User: The target is a DUF4142 domain-containing protein from Cytophagales.

Target sequence: MKKLKLLLMLTAGMFVAVSCNDDDDDNVGTMVPEADRMFVTNAADGGMFEVKAGEMAVAKGDTAGTGMVMGSDTMSIKSFGQMMITDHTKANNELKGIADPKKVEIPATLSAVKQKMLDSLNTASGAAFNMMYVRMMVASHKETVSLFEKQSNTGQDAELKSWASQKLPTLRHHLEMAEMMHDKM

Starting minibinder: MSEEEKAEILRERLIRAIKEYMEENPDADEIDRKFLKILLKLLESDPGPGAINFVEQFLKDFLEEKKKEA

Folding the sequences together gives this model.
């Protein structure tokens, strides 16, 4: 199928290679290694995205469109959004508590890509909002789980490595819930 | 080829893929069509390499989802 050929070609790893800083990685980083600093930046960006998207879900998520109620064996868009706000705000604060003493900068604003995704999400309403939100949560949590797995396995800073490992069960649970919500839609 | 040129080629291919999917699937679910139109609008705003790569991931997941349903 033409769509599958195009998708296969688009998975070329050249964009992944751009994520590596190839030029002067041997600077005298006597504090936190560059890879660990990149983890902090990417984890903070993802966490801010999850909180802001969750705020949209609380505000715009339509319980009528899902048919789900709080307190059953199902999850509503609004209640999932609240969970994202709660859990990721806590995680963001924990990360800040680790990064600040190490003098590792946390971005003050979302990356351009995450902001554009939020802007796009905000254009949707009703059942379309619910589906777009859930698809974004699945994709974002796959990305975050992969990021935290890499840090947990290969991180050099012991505290950031341990923290990434500690957060993985919760992040995997979030992904599982998002996938279950997606499957019921 | 520069990174900017590679990103532009990717953007154009993603735009084409979405449009072809919608042409080939005129009876696609309305929510799916809305999702694809949101991705298309994002790509058409010339969003830069990072956003283009993120849209690629969404489209890949979407197509795999539809392949499983077939």
């Amino acid at each position: 199928m033409k769509k599958l050929k195009l998708l296969l070609m688009l998975t070329a790893g050249m964009f992944v290679a751009v994520s590596c800083n190839d030029d002067d990685d041997d600077n005298v980083g006597t504090m936190v290694p560059e890879a660990d600093r990149m983890f902090v930046t990417n984890a903070a960006d993802g966490g801010m995205f999850e909180v802001k998207a969750g705020e949209m879900a609380v505000a715009k998520g339509d319980t009528a469109g899902t048919g789900m109620v709080m307190g059953s064996d199902t999850m509503s868009i609004k209640s999932f959004g609240q969970m994202m706000i709660t859990d990721h705000t806590k995680a963001n604060n924990e990360l800040k508590g680790i990064a600040d003493p190490k003098k590792v900068e946390i971005p003050a604003t979302l990356s351009a890509v995450k902001q554009k995704m939020l802007d796009s999400l905000n254009t949707a309403s009703g059942a379309a909002f619910n589906m777009m939100y859930v698809r974004m949560m699945v994709a974002s949590h796959k990305e975050t789980v992969s990021l935290f797995e890499k840090q947990s396995n290969t991180g050099q800073d012991a505290e950031l490595k341990s923290w990434a490992s500690q957060k993985l069960p919760t992040l995997r649970h979030h992904l599982e819930m998002a996938e279950m919500m997606h499957d019921k839609m | 080829m520069s990174e900017e040129e590679k990103a532009e080629i990717l953007r154009e291919r993603l735009i084409r893929a979405i449009k072809e999917y919608m042409e080939e699937n005129p009876d696609a679910d309305e929510i799916d069509r809305k999702f694809l139109k949101i991705l298309l609008k994002l790509l058409e705003s010339d969003p830069g390499p990072g956003a283009i790569n993120f849209v690629e991931q969404f489209l890949k997941d979407f197509l795999e989802e539809k392949k499983k349903e077939a």

Advisor: Every structure here, and every gain, loss or tie in binding, is a computed estimate rather than a measurement.

User: Is Y21F with F35L something I'd regret ordering, binding-wise?

Advisor: Probably; predicted binding gets far worse. Y21, in the binder's first helix, has no steady target contact, while F35, in the second, rests against target R135. The variant has no reliable pose. Losing the ring against that arginine may matter, but the two effects can't be separated. The start remains the working design.

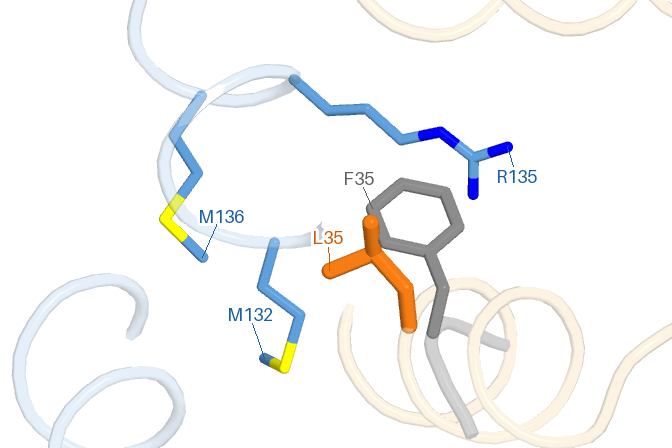
F35L near target M132, R135 and M136, with the old side chain gray, the new one orange and target residues blue. The close-ups each come from a single predicted structure, whose polar contacts are dashed; only those that persist from model to model count as bonds in the text.

User: Where does L42I land relative to the working design?

Advisor: Above it, in the predictions, so it is kept. This second-helix side chain trades target K116 for M117 as the pose shifts, and binder F54 loses M117. Branched isoleucine may fit better against the greasy methionine.

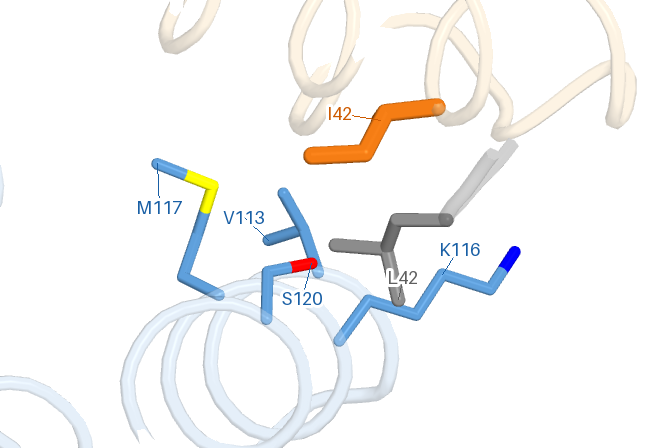
L42I with target V113, K116, M117 and S120.

User: Is I31A with Q57R going to bind the target worse?

Advisor: Yes, far worse by prediction, so both are dropped. I31, in the second helix, lies against target A127, A128 and M131; Q57, in the third, meets target A139 and K142. No dependable pose emerges. Alanine could leave the hydrophobic patch uncovered, or arginine could repel K142.

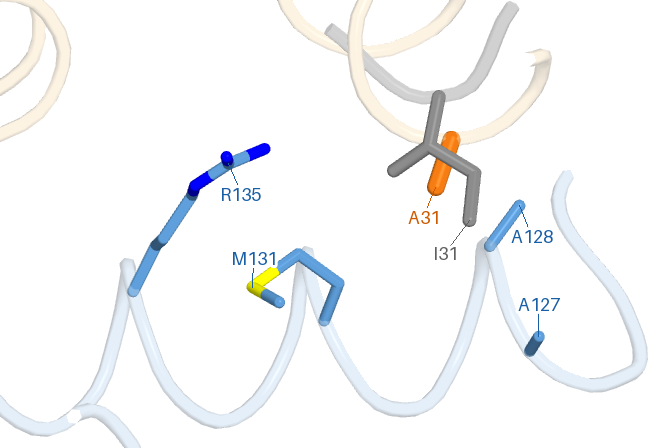
I31A with target A127, A128, M131 and R135.

User: Would I regret ordering F35Y, G50Y and Q57I together?

Advisor: No, predicted binding improves greatly, and all three join the working design. Y35 stays against target R135. In the third helix, G50 has no steady contact, whereas Y50 reaches target N42, D45, S111 and V113 and hydrogen-bonds to D45 and K114. I57 keeps target A139 and K142 and adds E143. The pose also shifts, letting binder K34 hydrogen-bond to target T123. The gain may come from this broader contact, but no single mutation can claim it.

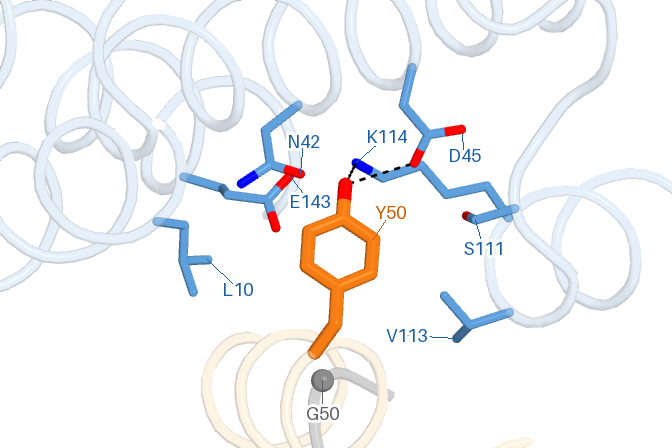
G50Y with target N42, D45, S111, V113 and K114.

User: Where does K34L land?

Advisor: Far below the working design, as modelled, so K34 stays. This second-helix lysine lies along target M132 and hydrogen-bonds to T123. Leucine keeps the methionine contact but cannot make the bond, and the pose moves. The lysine's polar tip probably helps hold the helix in place.

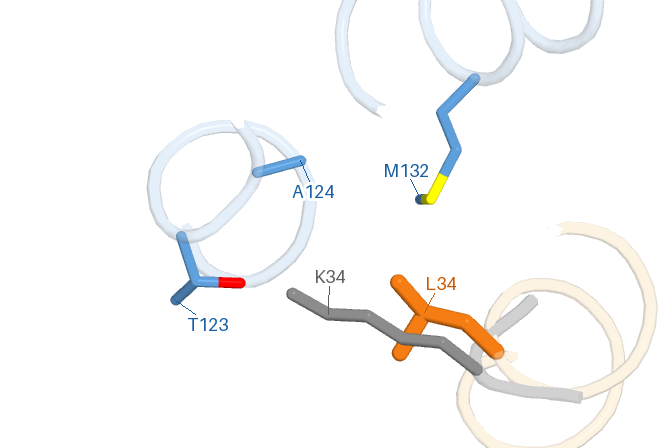
K34L with target T123, A124 and M132.

User: Is F54T with D61S going to bind worse?

Advisor: No, it is predicted to bind better, and both third-helix mutations carry forward. F54 touches target V113, K114, M117, S140 and E143; threonine keeps all but S140 and hydrogen-bonds to E143. S61 replaces a salt bridge to target K142 with a hydrogen bond and also touches A139. Smaller side chains may let the helix settle differently, as binder F58 now reaches target S140, but the credit can't be divided.

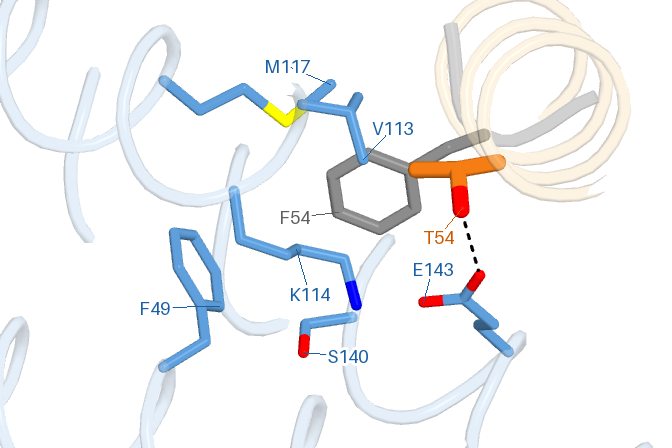
F54T with target V113, K114, M117, S140 and E143.

User: Is Y50N an order I'd regret?

Advisor: Not really; predicted binding is about unchanged, though the working design keeps Y50. Asparagine replaces tyrosine's broad packing and its bonds to target D45 and K114 with a hydrogen bond to target N42. The contacts don't explain why this costs so little, but the ring looks dispensable here.

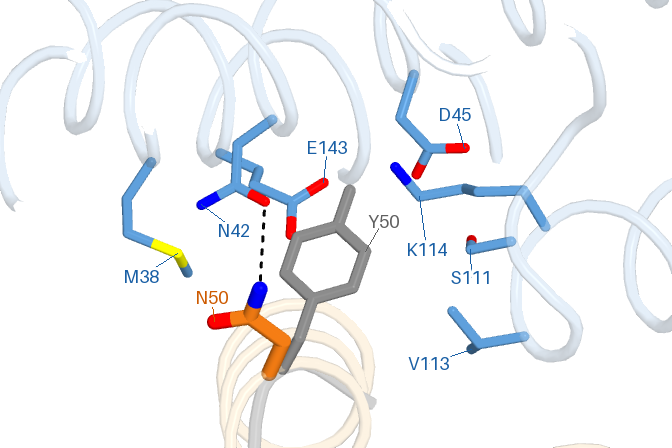
Y50N with target N42, D45, S111, V113 and K114.

User: How does E65Y compare with the working design?

Advisor: On par, computationally, so E65 stays. This third-helix glutamate forms a salt bridge with target R135 and a hydrogen bond with H182. Tyrosine only leans on H182, and the shifted pose separates binder S61 from target K142. Ring packing may offset those losses, or the bonds may contribute little.

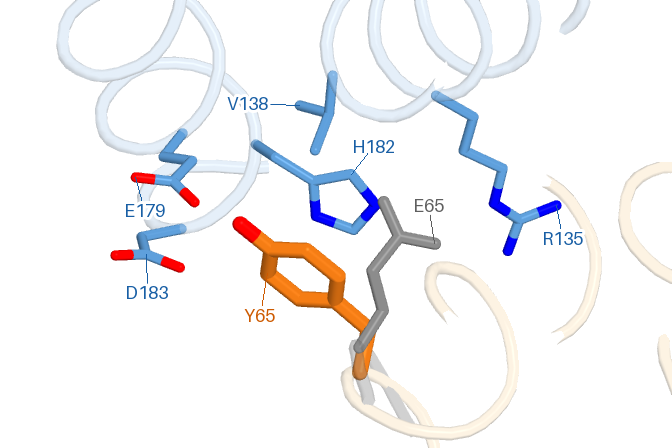
E65Y with target R135, V138, H182 and D183.

User: Will Y35M with F58K bind worse?

Advisor: Yes, far worse in the predictions, and neither is kept. Y35 covers target M132, R135 and M136, while methionine finds no steady contact. F58, in the third helix, sits on target M117, M136, A139 and S140; lysine keeps only M117 and forms a salt bridge with E143. The pose shifts, breaking binder K34's bond to target T123. Removing both rings plausibly leaves the methionine-rich surface poorly covered.

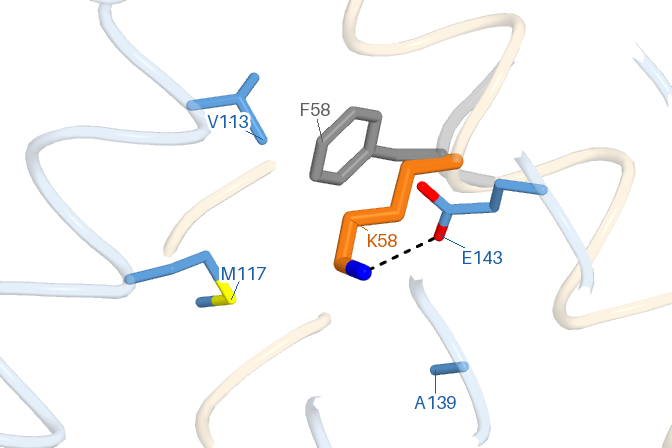
F58K with target V113, M117, A139 and E143, the old binder laid onto the new pose.

User: Would I regret Y35F?

Advisor: Not really; computed binding is about the same, and Y35 stays. Phenylalanine loses target M136 but still lies against M132 and R135. That suggests the hydroxyl adds little, while a flat ring suits the arginine and methionine.

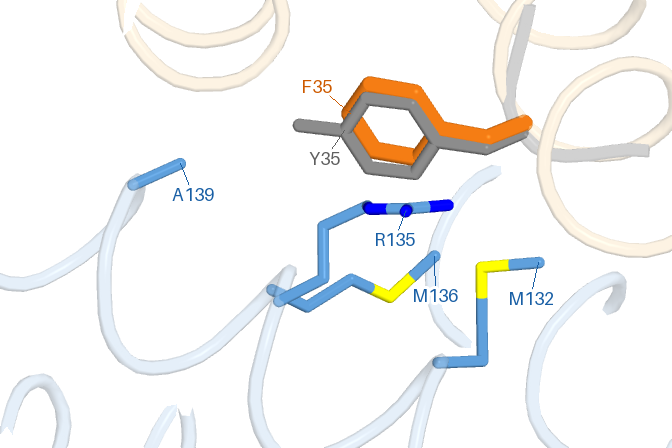
Y35F with target M132, R135, M136 and A139.

User: Where does I38D land?

Advisor: Level with the working design by prediction, so it isn't adopted. I38, in the second helix, touches target K116 and S120. Aspartate instead hydrogen-bonds to S120, and binder K68 gains a salt bridge to target D183. These polar contacts may balance the lost packing.

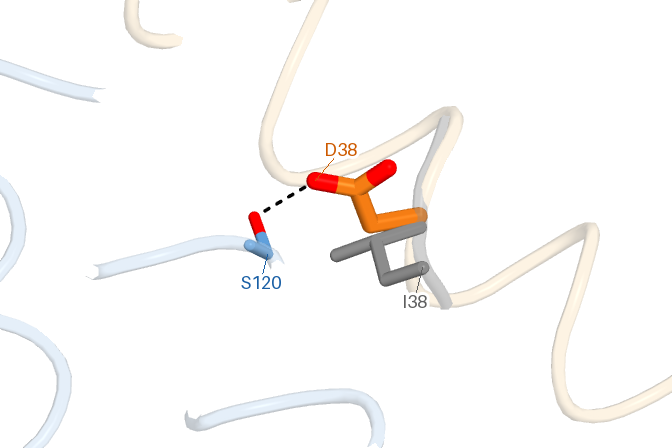
I38D with target S120, the old binder laid onto the new pose.

User: Is S45N with T54V going to bind worse?

Advisor: No, about equally, as modelled, and the working design stands. Binder S45, in the second helix, hydrogen-bonds to target K116, whereas asparagine makes no steady contact. V54 keeps target V113 and K114 but loses M117 and E143, hydrogen bond included. Neither hydroxyl seems essential.

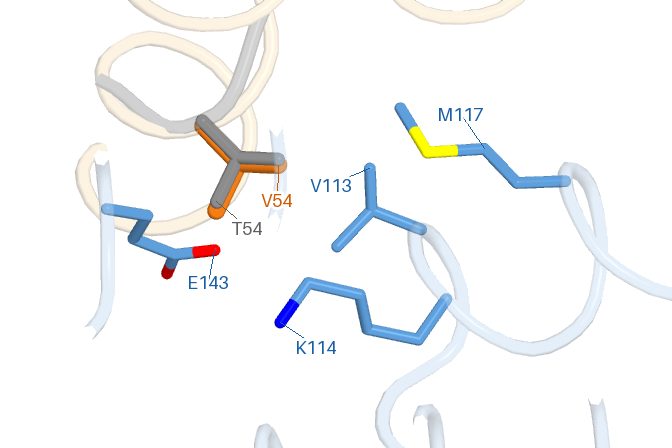
T54V with target V113, K114, M117 and E143.

User: Would I regret ordering S45V?

Advisor: Not really; expected binding is about unchanged, so S45 remains. Valine rests against target K116 instead of hydrogen-bonding to it. Lysine offers both a greasy stem and a charged tip, and neither contact appears to count for much here.

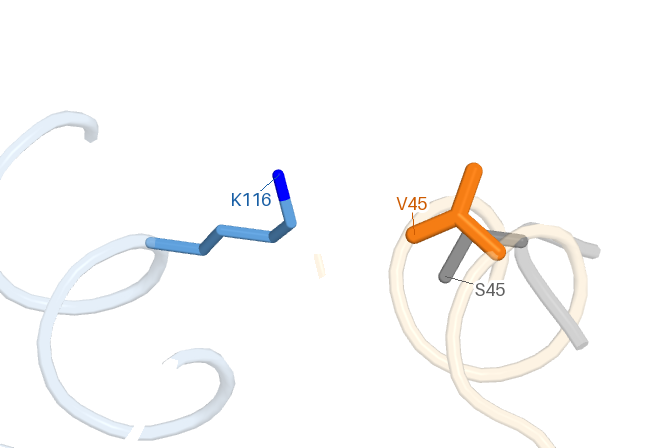
S45V with target K116.

User: Where does F58R land relative to the working design?

Advisor: On par in the predictions, and F58 is retained. Arginine keeps target M117, loses M136, A139 and S140, and forms a salt bridge with E143 despite approaching the positive K114. The bridge may compensate for the lost packing. A positive charge is therefore tolerable here, which casts suspicion on Y35M, or the pairing itself, in the Y35M and F58K step.

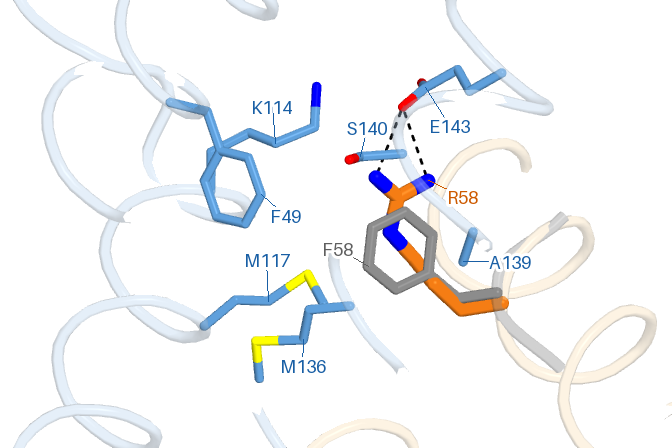
F58R with target K114, M117, M136, A139, S140 and E143.

User: Is the T54N, F58I and F62Q variant going to bind worse?

Advisor: Yes, the prediction is far worse, so none is kept. Along the third helix, T54 bonds to target E143, F58 covers target M117 and M136, and F62 lies against target R135. The variant has no trustworthy pose. Losing both rings may remove too much packing, but no one mutation can be blamed.

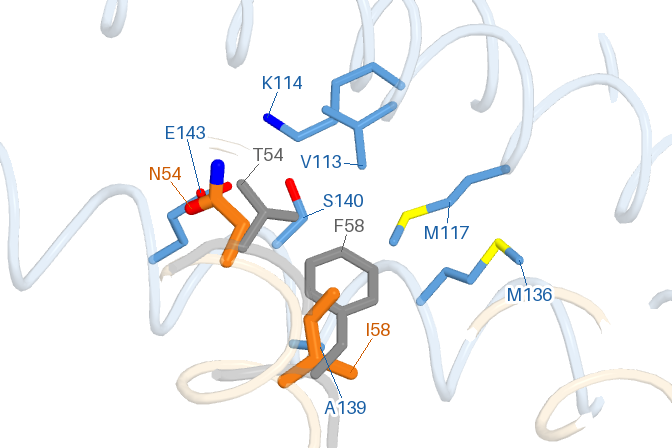
T54N and F58I with target V113, K114, M117, M136 and E143, the variant laid onto the earlier design's pose.

User: Is I38A with Y50T and S61D something I'd regret ordering?

Advisor: Probably; predicted binding gets worse, and the working design stays. A38 gives up packing against target K116 and only grazes M117 and S120. T50 just brushes target N42, losing tyrosine's hydrogen bonds. D61 restores the salt bridge to target K142. Positions 38 and 50 each tolerate a substitute that makes a hydrogen bond, so losing the packing without one may be the problem, though S61D could contribute.

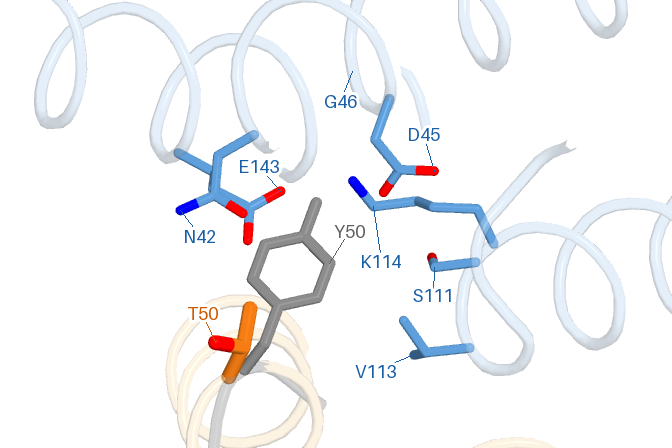
Y50T with target N42, D45, S111, V113 and K114.

User: Which design comes out best overall?

Advisor: The one carrying F35Y, L42I, G50Y, F54T, Q57I and D61S. It is predicted to bind far better than the start, with a confidently modelled interface.

Final sequence: MSEEEKAEILRERLIRAIKEYMEENPDADEIDRKYLKILLKILESDPGPYAINTVEIFLKSFLEEKKKEA

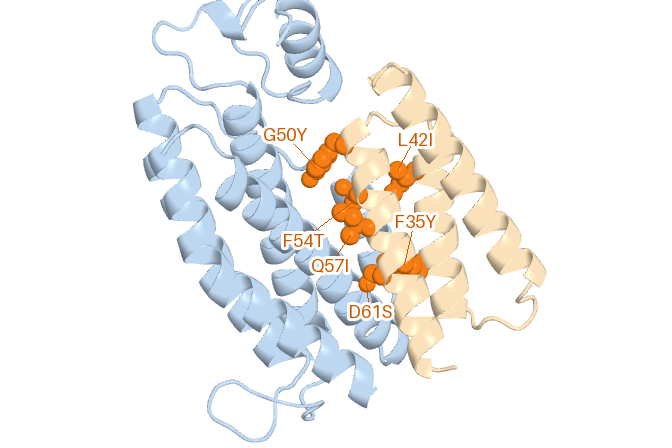
The final complex, with the target pale blue, the binder pale orange and side chains that differ from the start as orange spheres.

User: What does this target want from a binder?

Advisor: The predictions favor two helices covering its methionine-rich face, with polar contacts around the edges. Single mutations give the clearest evidence: lysine at binder position 34, reaching target T123, and isoleucine rather than leucine at 42, against target M117. Position 35 appears to want an aromatic ring against target M132 and R135. Binder I31 and F62 supply further packing, though neither is changed alone.

The favored third helix has small residues at 54 and 61, near target E143 and K142, isoleucine at 57, and tyrosine or asparagine at 50, although its gains all come from combined mutations. Position 58 accepts phenylalanine or arginine, and 38, 45 and 65 each accept polar or hydrophobic side chains.

The predictions argue against leucine at 34 and against combinations that remove the ring at 35, strip both rings at 58 and 62, shrink I31 while putting arginine beside target K142, or trim 38 and 50 together without replacing their contacts.